# Substitutions in a minibinder against a bacterial ANTAR domain-containing protein

The binder covers a surface built from strands, helices and loops of its target, a bacterial ANTAR domain-containing protein. Hydrophobic side chains and prolines share this patch with asparagines, exposed backbone groups and positively charged residues. The structures described here are computed rather than measured, so every effect on binding should be read as a prediction.

Target sequence: MSHIIVVFPRRDNAVNIRNVLVRAGMEVSAVCLTGAKVLQYVDNWSDGIVVCGYRLQDMQYTELREALPFSFDMLLVAPPSKWMDELPEGVVGLPLPIKVYDLVSTMEMLQQSQERERKKRKERSRKRNDAEKKLVDQAKALLMERNNMSEDEAHRYLQKSSMDSGTNLTETAQMILTILNE

Starting binder, 67 residues: GKPSFKLRELEYSLFANLLMEQADSPEEAKREIKKYMTREMLEFLYRKFKEKGVHPEVVEYIYSLLQ

Predicted starting complex, target first:
């Protein structure tokens, strides 16, 4: 679930934007008045969307963009004259005068993009975990075959070797595979 | 159709409030108003700013554009 944060220097503006998004069926995780407060929230989250104005109580949007992880997208709500110099990477502009349809549509687009990126990260993590498991299973199988160990014995051997060598289980398995195939 | 007046009032209200928050000066606010003015928007902004008692220099400018 992508986290949505709304941040504007005046509370009434932040609440009004939050209310538009909530009425459109979105869940808003935080309403902030400062970039510093946004950064406190994002430390706890893996990705999300920050909806913000040109200037916050403590910083401009460019400073917040620089401090945000790249996994967070930014939607800047401002007059187009505020971005006549090219927008930073990771920032989408929503021009004033605001159209509610455009705000909602752009947020939906960003949410879908966030979901695709989360899915990709999970798949890469799963593939890496599967590959690591295969290396460990291969090392155990080789120990069982070459050294006449049971699976329990091979498992314990890998764990002890990992601790003794100060390497993680995958690194230890790779070393064993390398040594026994020489 | 029918929700368009209520929706347009919401959009005009958001514009007015966000513009005044983000403009660096009354002169910038005047430029943005002139750039995006429709008569309907000008009348809305005039009413809203005057009722709130804010930005008298901009209110006078909008009034001059409505004449």
């Amino acid at each position: 679930m992508s986290h949505i944060i709304v941040v504007f220097p005046r509370r009434d503006n932040a609440v009004n934007i939050r209310n538009v998004l909530v009425r459109a069926g979105m869940e808003v995780s935080a309403v902030c008045l400062t970039g510093a407060k946004v950064l406190q929230y994002v430390d706890n989250w893996s990705d999300g969307i920050v909806v913000c104005g040109y200037r916050l109580q403590d910083m401009q949007y460019t400073e917040l963009r620089e401090a945000l992880p790249f996994s967070f997208d930014m939607l800047l709500v401002a007059p187009p004259s505020k971005w006549m110099d090219e927008l930073p990477e990771g920032v989408v502009g929503l021009p004033l005068p605001i159209k509610v349809y455009d705000l909602v549509s752009t947020m939906e687009m960003l949410q879908q993009s966030q979901e695709r990126e989360r899915k990709k990260r999970k798949e890469r993590s799963r593939k890496r975990n599967d590959a690591e498991k295969k290396l460990v299973d291969q090392a155990k199988a080789l120990l069982m075959e070459r050294n006449n160990m049971s699976e329990d014995e091979a498992h314990r051997y890998l764990q002890k070797s990992s601790m003794d060598s100060g390497t993680n289980l995958t690194e230890t398995a790779q070393m064993i595979l390398t040594i026994l195939n020489e | 159709g029918k929700p368009s007046f209520k929706l347009r009032e919401l959009e005009y209200s958001l514009f007015a409030n966000l513009l005044m928050e983000q403009a660096d000066s009354p002169e910038e606010a005047k430029r943005e108003i002139k750039k995006y003015m429709t008569r309907e928007m000008l009348e809305f902004l005039y009413r809203k700013f005057k009722e709130k008692g804010v930005h008298p220099e901009v209110v006078e400018y909008i009034y001059s554009l409505l004449q």

The binder's first helix runs across the patch, from target V100 at one end to target R10 and R55 at the other. The following loop and second helix lie against target R55 and the stretch from P79 to K82, and the third helix reaches target P97. Each variant is made from the current lead and compared with it, beginning with the starting design.

## L18S+M41W

Binder L18, in the first helix, rests against target F8, N13 and L96, while binder M41, in the third, touches target P97. What happens when they become serine and tryptophan?

Prediction: This variant is expected to be a much weaker binder, and the starting design remains the lead. No reliable bound arrangement emerges, so new contacts cannot be described. Small, polar serine probably fills the largely hydrophobic site poorly, although the tryptophan may contribute to the loss.

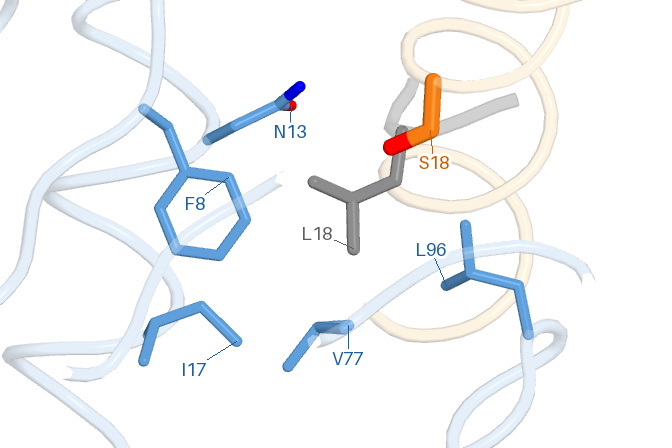
L18S is shown with the old side chain in gray, the new one in orange, and target F8, N13, I17, V77 and L96 in blue. These views use one predicted model apiece and draw its polar contacts as dashes; the description keeps to bonds found in a majority of the models.

## E32S

In the binder's second helix, E32 lies against target P79 and forms a hydrogen bond with target S81. How does a shorter serine compare?

Prediction: Binding is expected to stay about the same, and the substitution is not carried forward. S32 makes no lasting contact with the target, which suggests that the glutamate's interactions add little, perhaps because water can satisfy the same polar groups.

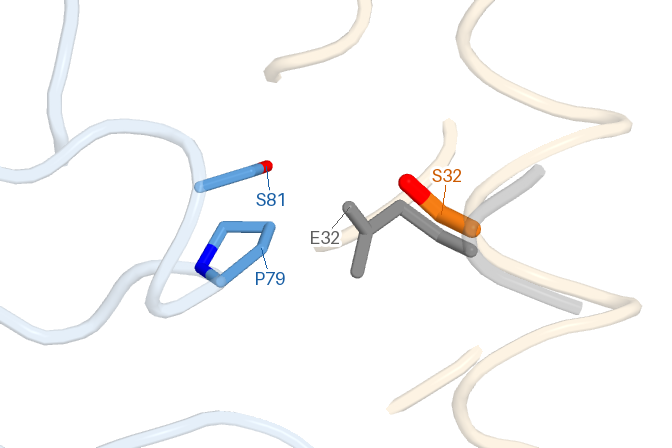
E32S is shown beside target P79 and S81.

## E21F

Binder E21, late in the first helix, contacts target F8, P9, R10 and N13 and hydrogen-bonds to that asparagine. What does phenylalanine do here?

Prediction: A much weaker binder is expected, so the lead keeps E21. The variant cannot be placed on the target with confidence. A likely reason is that the rigid ring cannot replace the hydrogen bond and fits poorly where a flexible, acidic side chain lies beside an arginine.

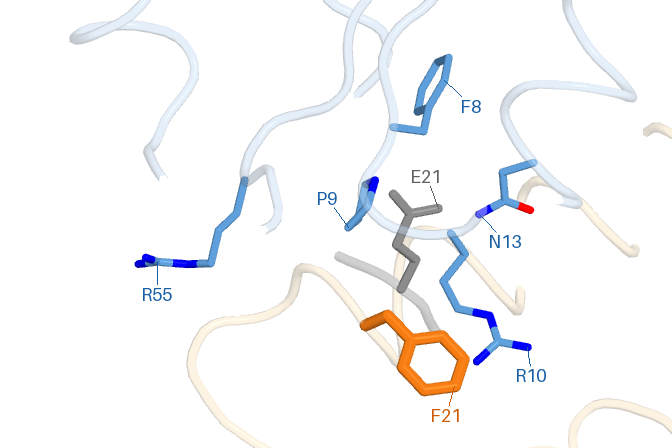
E21F is shown with target F8, P9, R10, N13 and R55.

## E21Y

Tyrosine adds a hydroxyl to the aromatic ring. How does it fare in place of binder E21, against target F8, P9, R10 and N13?

Prediction: It too is expected to give a much weaker binder and is set aside. Of those neighbors, Y21 retains only target R10, and binder Q22 loses contact with target A78. The hydroxyl does not restore the bond to target N13, so the site seems to depend on the shape of the side chain as well as its polarity.

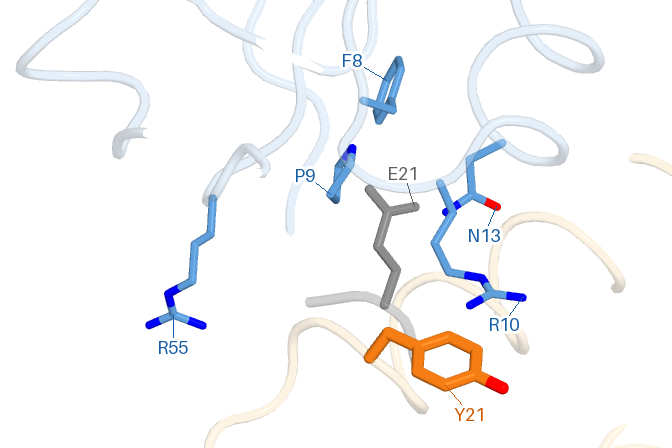
E21Y is shown among target F8, P9, R10, N13 and R55.

## Q22N

At the end of the first helix, binder Q22 touches target Y54 and A78. Its side chain hydrogen-bonds to the backbone of target V77, and its own backbone bonds to target R55. What follows from shortening it to asparagine?

Prediction: Little change in binding is expected, and the lead retains Q22. N22 trades those interactions for contact with target P79 and a bond from its backbone to target K82, while binder L14 reaches target N16. The new contacts may roughly offset the old.

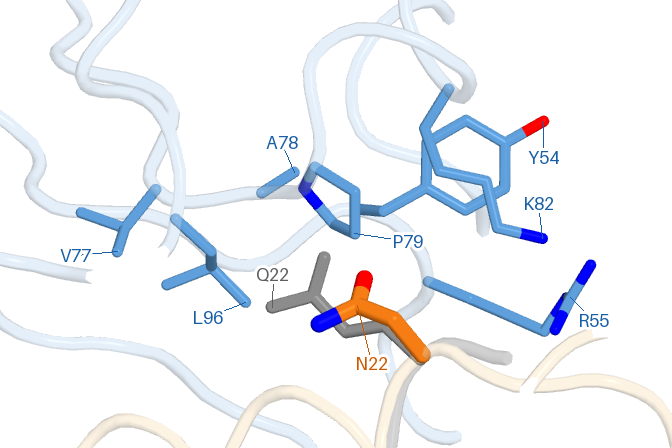
Q22N is shown with target Y54, R55, V77, A78, P79, K82 and L96.

## E11T

Binder E11, in the first helix, lies along target K99 and V100 and accepts a hydrogen bond from the V100 backbone. What is the effect of threonine?

Prediction: The variant is expected to be a far weaker binder, leaving the lead unchanged. T11 only grazes target I98 and V100, and the hydrogen bond is gone. Binder L14 gains contact with target I17, while binder E32 leaves target P79. Threonine is probably too short to reach the backbone, and it lacks a negative charge to complement the nearby lysine.

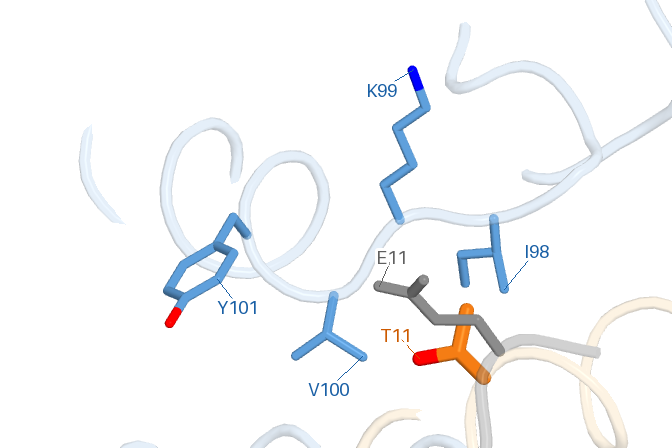
E11T is shown next to target I98, K99, V100 and Y101.

## E21Y+Y36A

Binder Y36, in the second helix, leans on target P80 and P97. What if it becomes alanine while tyrosine replaces binder E21, the partner of target N13?

Prediction: The pair is expected to make a weaker binder and is not kept. Y21 again touches only target R10, and A36 has no stable contact. Binder Q22 loses its links to target R55 and A78, while binder L14 meets target N16 and binder E28 bonds to target S81. The setback is smaller than with E21Y alone, possibly because removing the Y36 ring lets the binder settle differently. That does not establish what Y36A would do by itself.

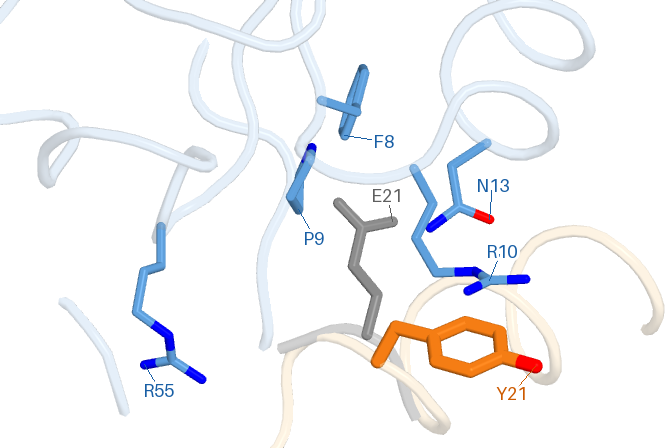
The E21Y substitution of this pair is shown with target F8, P9, R10, N13 and R55.

## E11M

Methionine has about the reach of glutamate but no charge. How does it serve in place of binder E11, which contacts target K99 and bonds to the backbone of target V100?

Prediction: A weaker binder is expected, though the loss is smaller than with threonine, and E11 stays. M11 contacts target V20, I98 and V100 without the hydrogen bond. Binder L14 shifts from target I98 to N16 and I17, and binder E32 loses target P79. Hydrophobic contact appears to compensate only partly for glutamate's polar interactions.

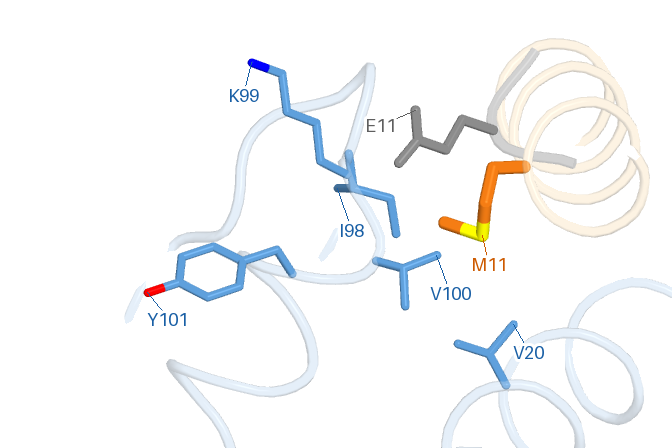
E11M is shown with target V20, I98, K99, V100 and Y101.

## L18A

What happens when binder L18, seated against target F8, N13 and L96, is trimmed to alanine with no other substitution?

Prediction: This is expected to be a much weaker binder, with no dependable placement on the target, and the lead keeps its leucine. Alanine suits a helix well, so lost hydrophobic packing is the likelier cause. The result also suggests that losing leucine could be enough to explain L18S+M41W.

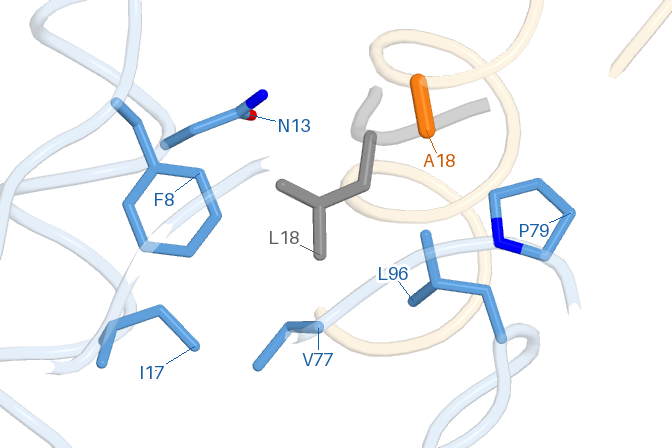
L18A is shown facing target F8, N13, I17, V77, P79 and L96.

## E21W+E32K

Binder E21 sits by target F8, P9, R10 and N13, and binder E32 by target P79 and S81. How does the design respond to tryptophan at the first position and lysine at the second?

Prediction: The combination is expected to be a far weaker binder and is dropped. Its bound position is too uncertain to assign contacts. Poor accommodation of tryptophan would agree with the other aromatic substitutions at position 21, but reversing a charge near this positively charged surface may also matter.

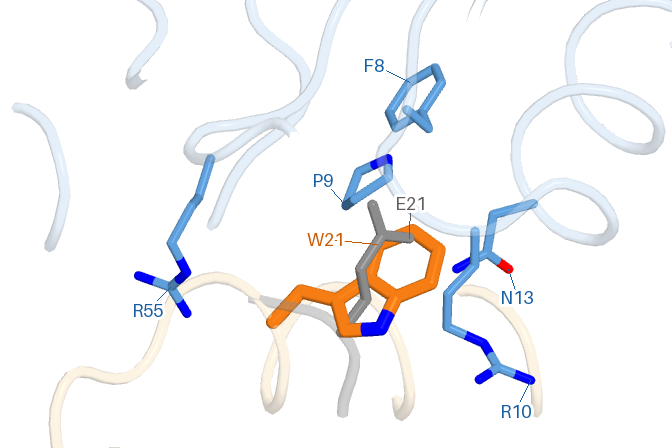
E21W is shown with the variant laid onto the current lead's pose, beside target F8, P9, R10, N13 and R55.

## F15Y

Binder F15, in the first helix, rests its ring on target L96 and P97. What does adding a hydroxyl to that ring do?

Prediction: F15Y is expected to be a stronger binder and becomes the current lead. Y15 keeps the same partners, and binder L14 gains contact with target N16. The contacts do not explain the gain well, since that L14 contact also appears in variants that do not improve. The hydroxyl may suit a partly exposed position while the ring preserves the packing.

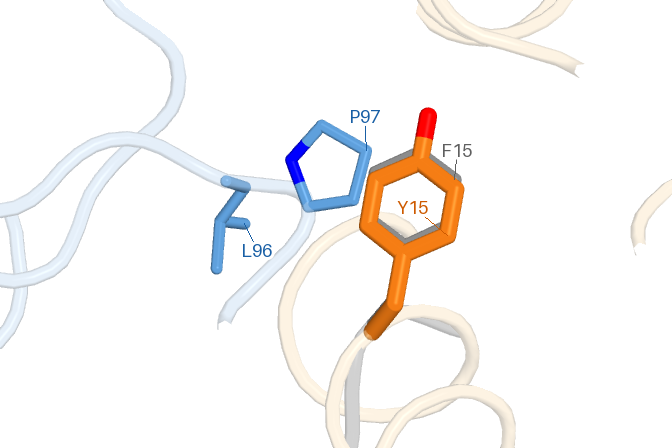
F15Y is shown against target L96 and P97.

## Q22E

In the current lead, binder Q22 touches target G53, A78 and P79, bonds to the backbone of target V77, and uses its own backbone to bond to target R55 and K82. What if its amide becomes a carboxylate?

Prediction: The result is expected to be a weaker binder, so Q22 is retained. E22 contacts target Y54, A78 and P79, bonds to the Y54 backbone and keeps the link to K82, but loses those to V77 and R55. Glutamate cannot donate a hydrogen bond to a backbone carbonyl. Since asparagine also gives up the V77 bond at little predicted cost, the penalty may owe more to placing a charge in a partly enclosed site.

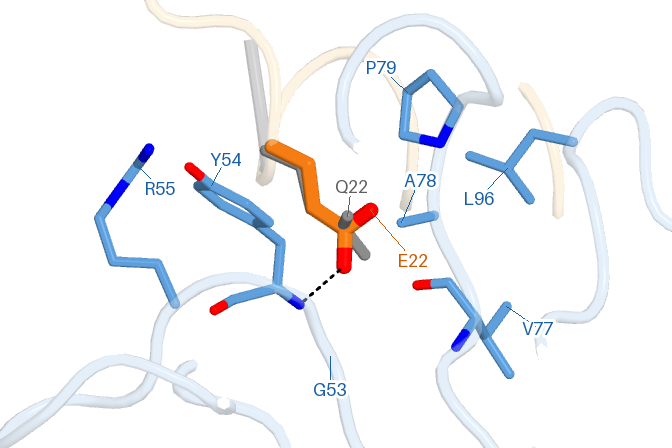
Q22E is shown with target G53, Y54, R55, V77, A78, P79 and L96.

## N17Q+D24Q

Binder N17, in the first helix, bonds through its backbone to target N13. Binder D24, in the following loop, forms salt bridges with target R55 and K82. What happens when both become glutamine?

Prediction: A much weaker binder is expected, and neither substitution is adopted. Q17 preserves the backbone bond, whereas Q24 merely touches target R55. Binder Q22 also loses its bond to R55, and binder L10 loses contact with target V100. The missing salt bridges are the most plausible cause, although neither substitution is tested alone.

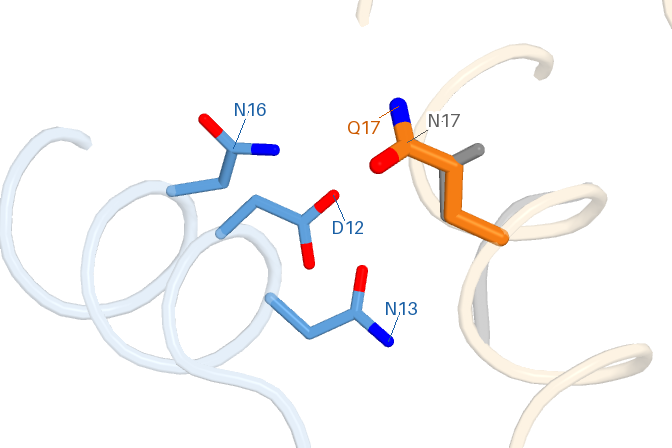
N17Q is shown near target D12, N13 and N16.

## F5K+M37A

Neither binder F5, in the first helix, nor binder M37, in the loop after the second, has a persistent contact with the target. What comes of changing them to lysine and alanine?

Prediction: This variant is expected to be a stronger binder and becomes the current lead, with F15Y retained. K5 and A37 likewise make no lasting target contact. Binder E32 gains a hydrogen bond to the backbone of target S81, while binder L10 and L14 lose contact with target V100 and N16, respectively. These shifts offer no clear explanation. Replacing the hydrophobic side chains may alter how the helices settle, but neither substitution can be credited separately.

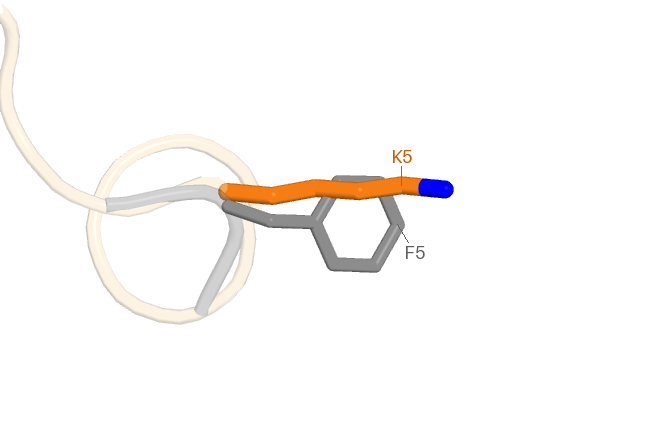
F5K is shown with no target residue close enough to be drawn.

## E11W+Q22M

Binder E11 contacts target K99 and bonds to the backbone of target V100. Binder Q22, beside target G53, A78 and P79, now bonds to the backbones of target Y54 and V77. How do tryptophan at 11 and methionine at 22 compare?

Prediction: Together they are expected to give a much weaker binder, and the lead stands. W11 contacts target V20, I98 and V100. M22 contacts target F8, Y54, A78 and P79, and its backbone still bonds to R55 and K82. Binder E28 gains a bond to target S81, but binder L7, L14 and E21 lose their packing against target V100, I98 and N13, respectively. Both positions give up their side-chain hydrogen bonds, and the added bulk may displace the helix, though the share of each substitution is unknown.

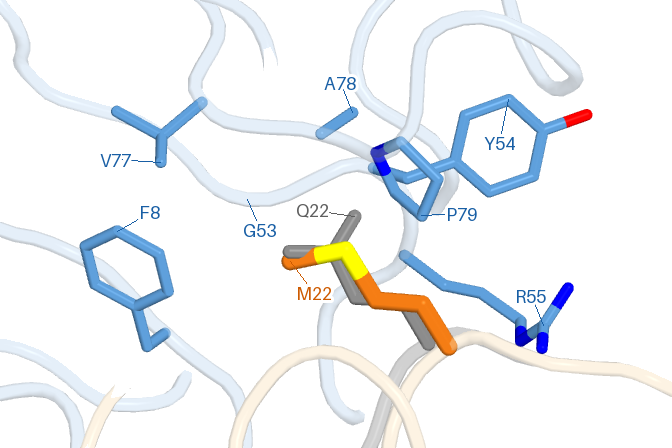
Q22M is shown with target F8, G53, Y54, R55, V77, A78 and P79.

## The final design: F5K+F15Y+M37A

The best design of the series carries F5K+F15Y+M37A and is expected to be a much stronger binder than the starting design. Its interface is modeled with confidence.

Final sequence: GKPSKKLRELEYSLYANLLMEQADSPEEAKREIKKYATREMLEFLYRKFKEKGVHPEVVEYIYSLLQ

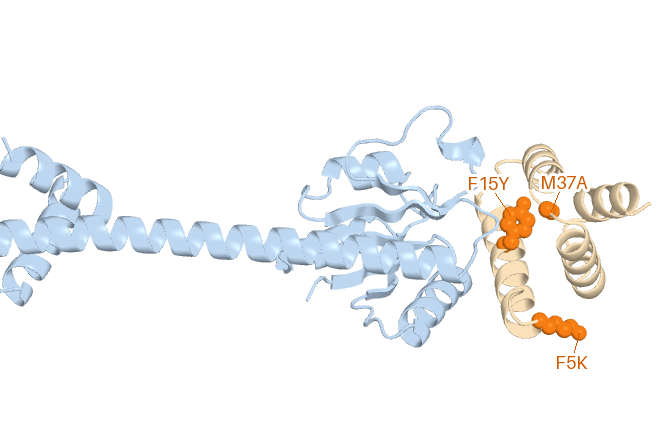
The final complex is shown with the target in pale blue, the binder in pale orange, and the side chains changed by F5K+F15Y+M37A as orange spheres.

## What does this target want from a binder?

The predictions favor a first helix with a hydrophobic middle and polar anchors on either side. In the middle, they favor leucine at binder position 18, against target F8 and L96, and tyrosine over phenylalanine at 15, against target L96 and P97. The anchors are glutamate at 11, reaching the backbone of target V100, and glutamate at 21, beside target R10 and N13.

Where that helix ends, the predictions favor a neutral amide at binder position 22 and probably an acidic residue at 24, paired with target R55 and K82. Binder position 32 tolerates serine. Away from the interface, lysine at 5 and alanine at 37 are favored as a pair.

The predictions argue against small residues at binder position 18, aromatic rings at 21 and a negative charge at 22. They also disfavor short or hydrophobic replacements at 11, even when a hydrophobic side chain reaches new parts of the target.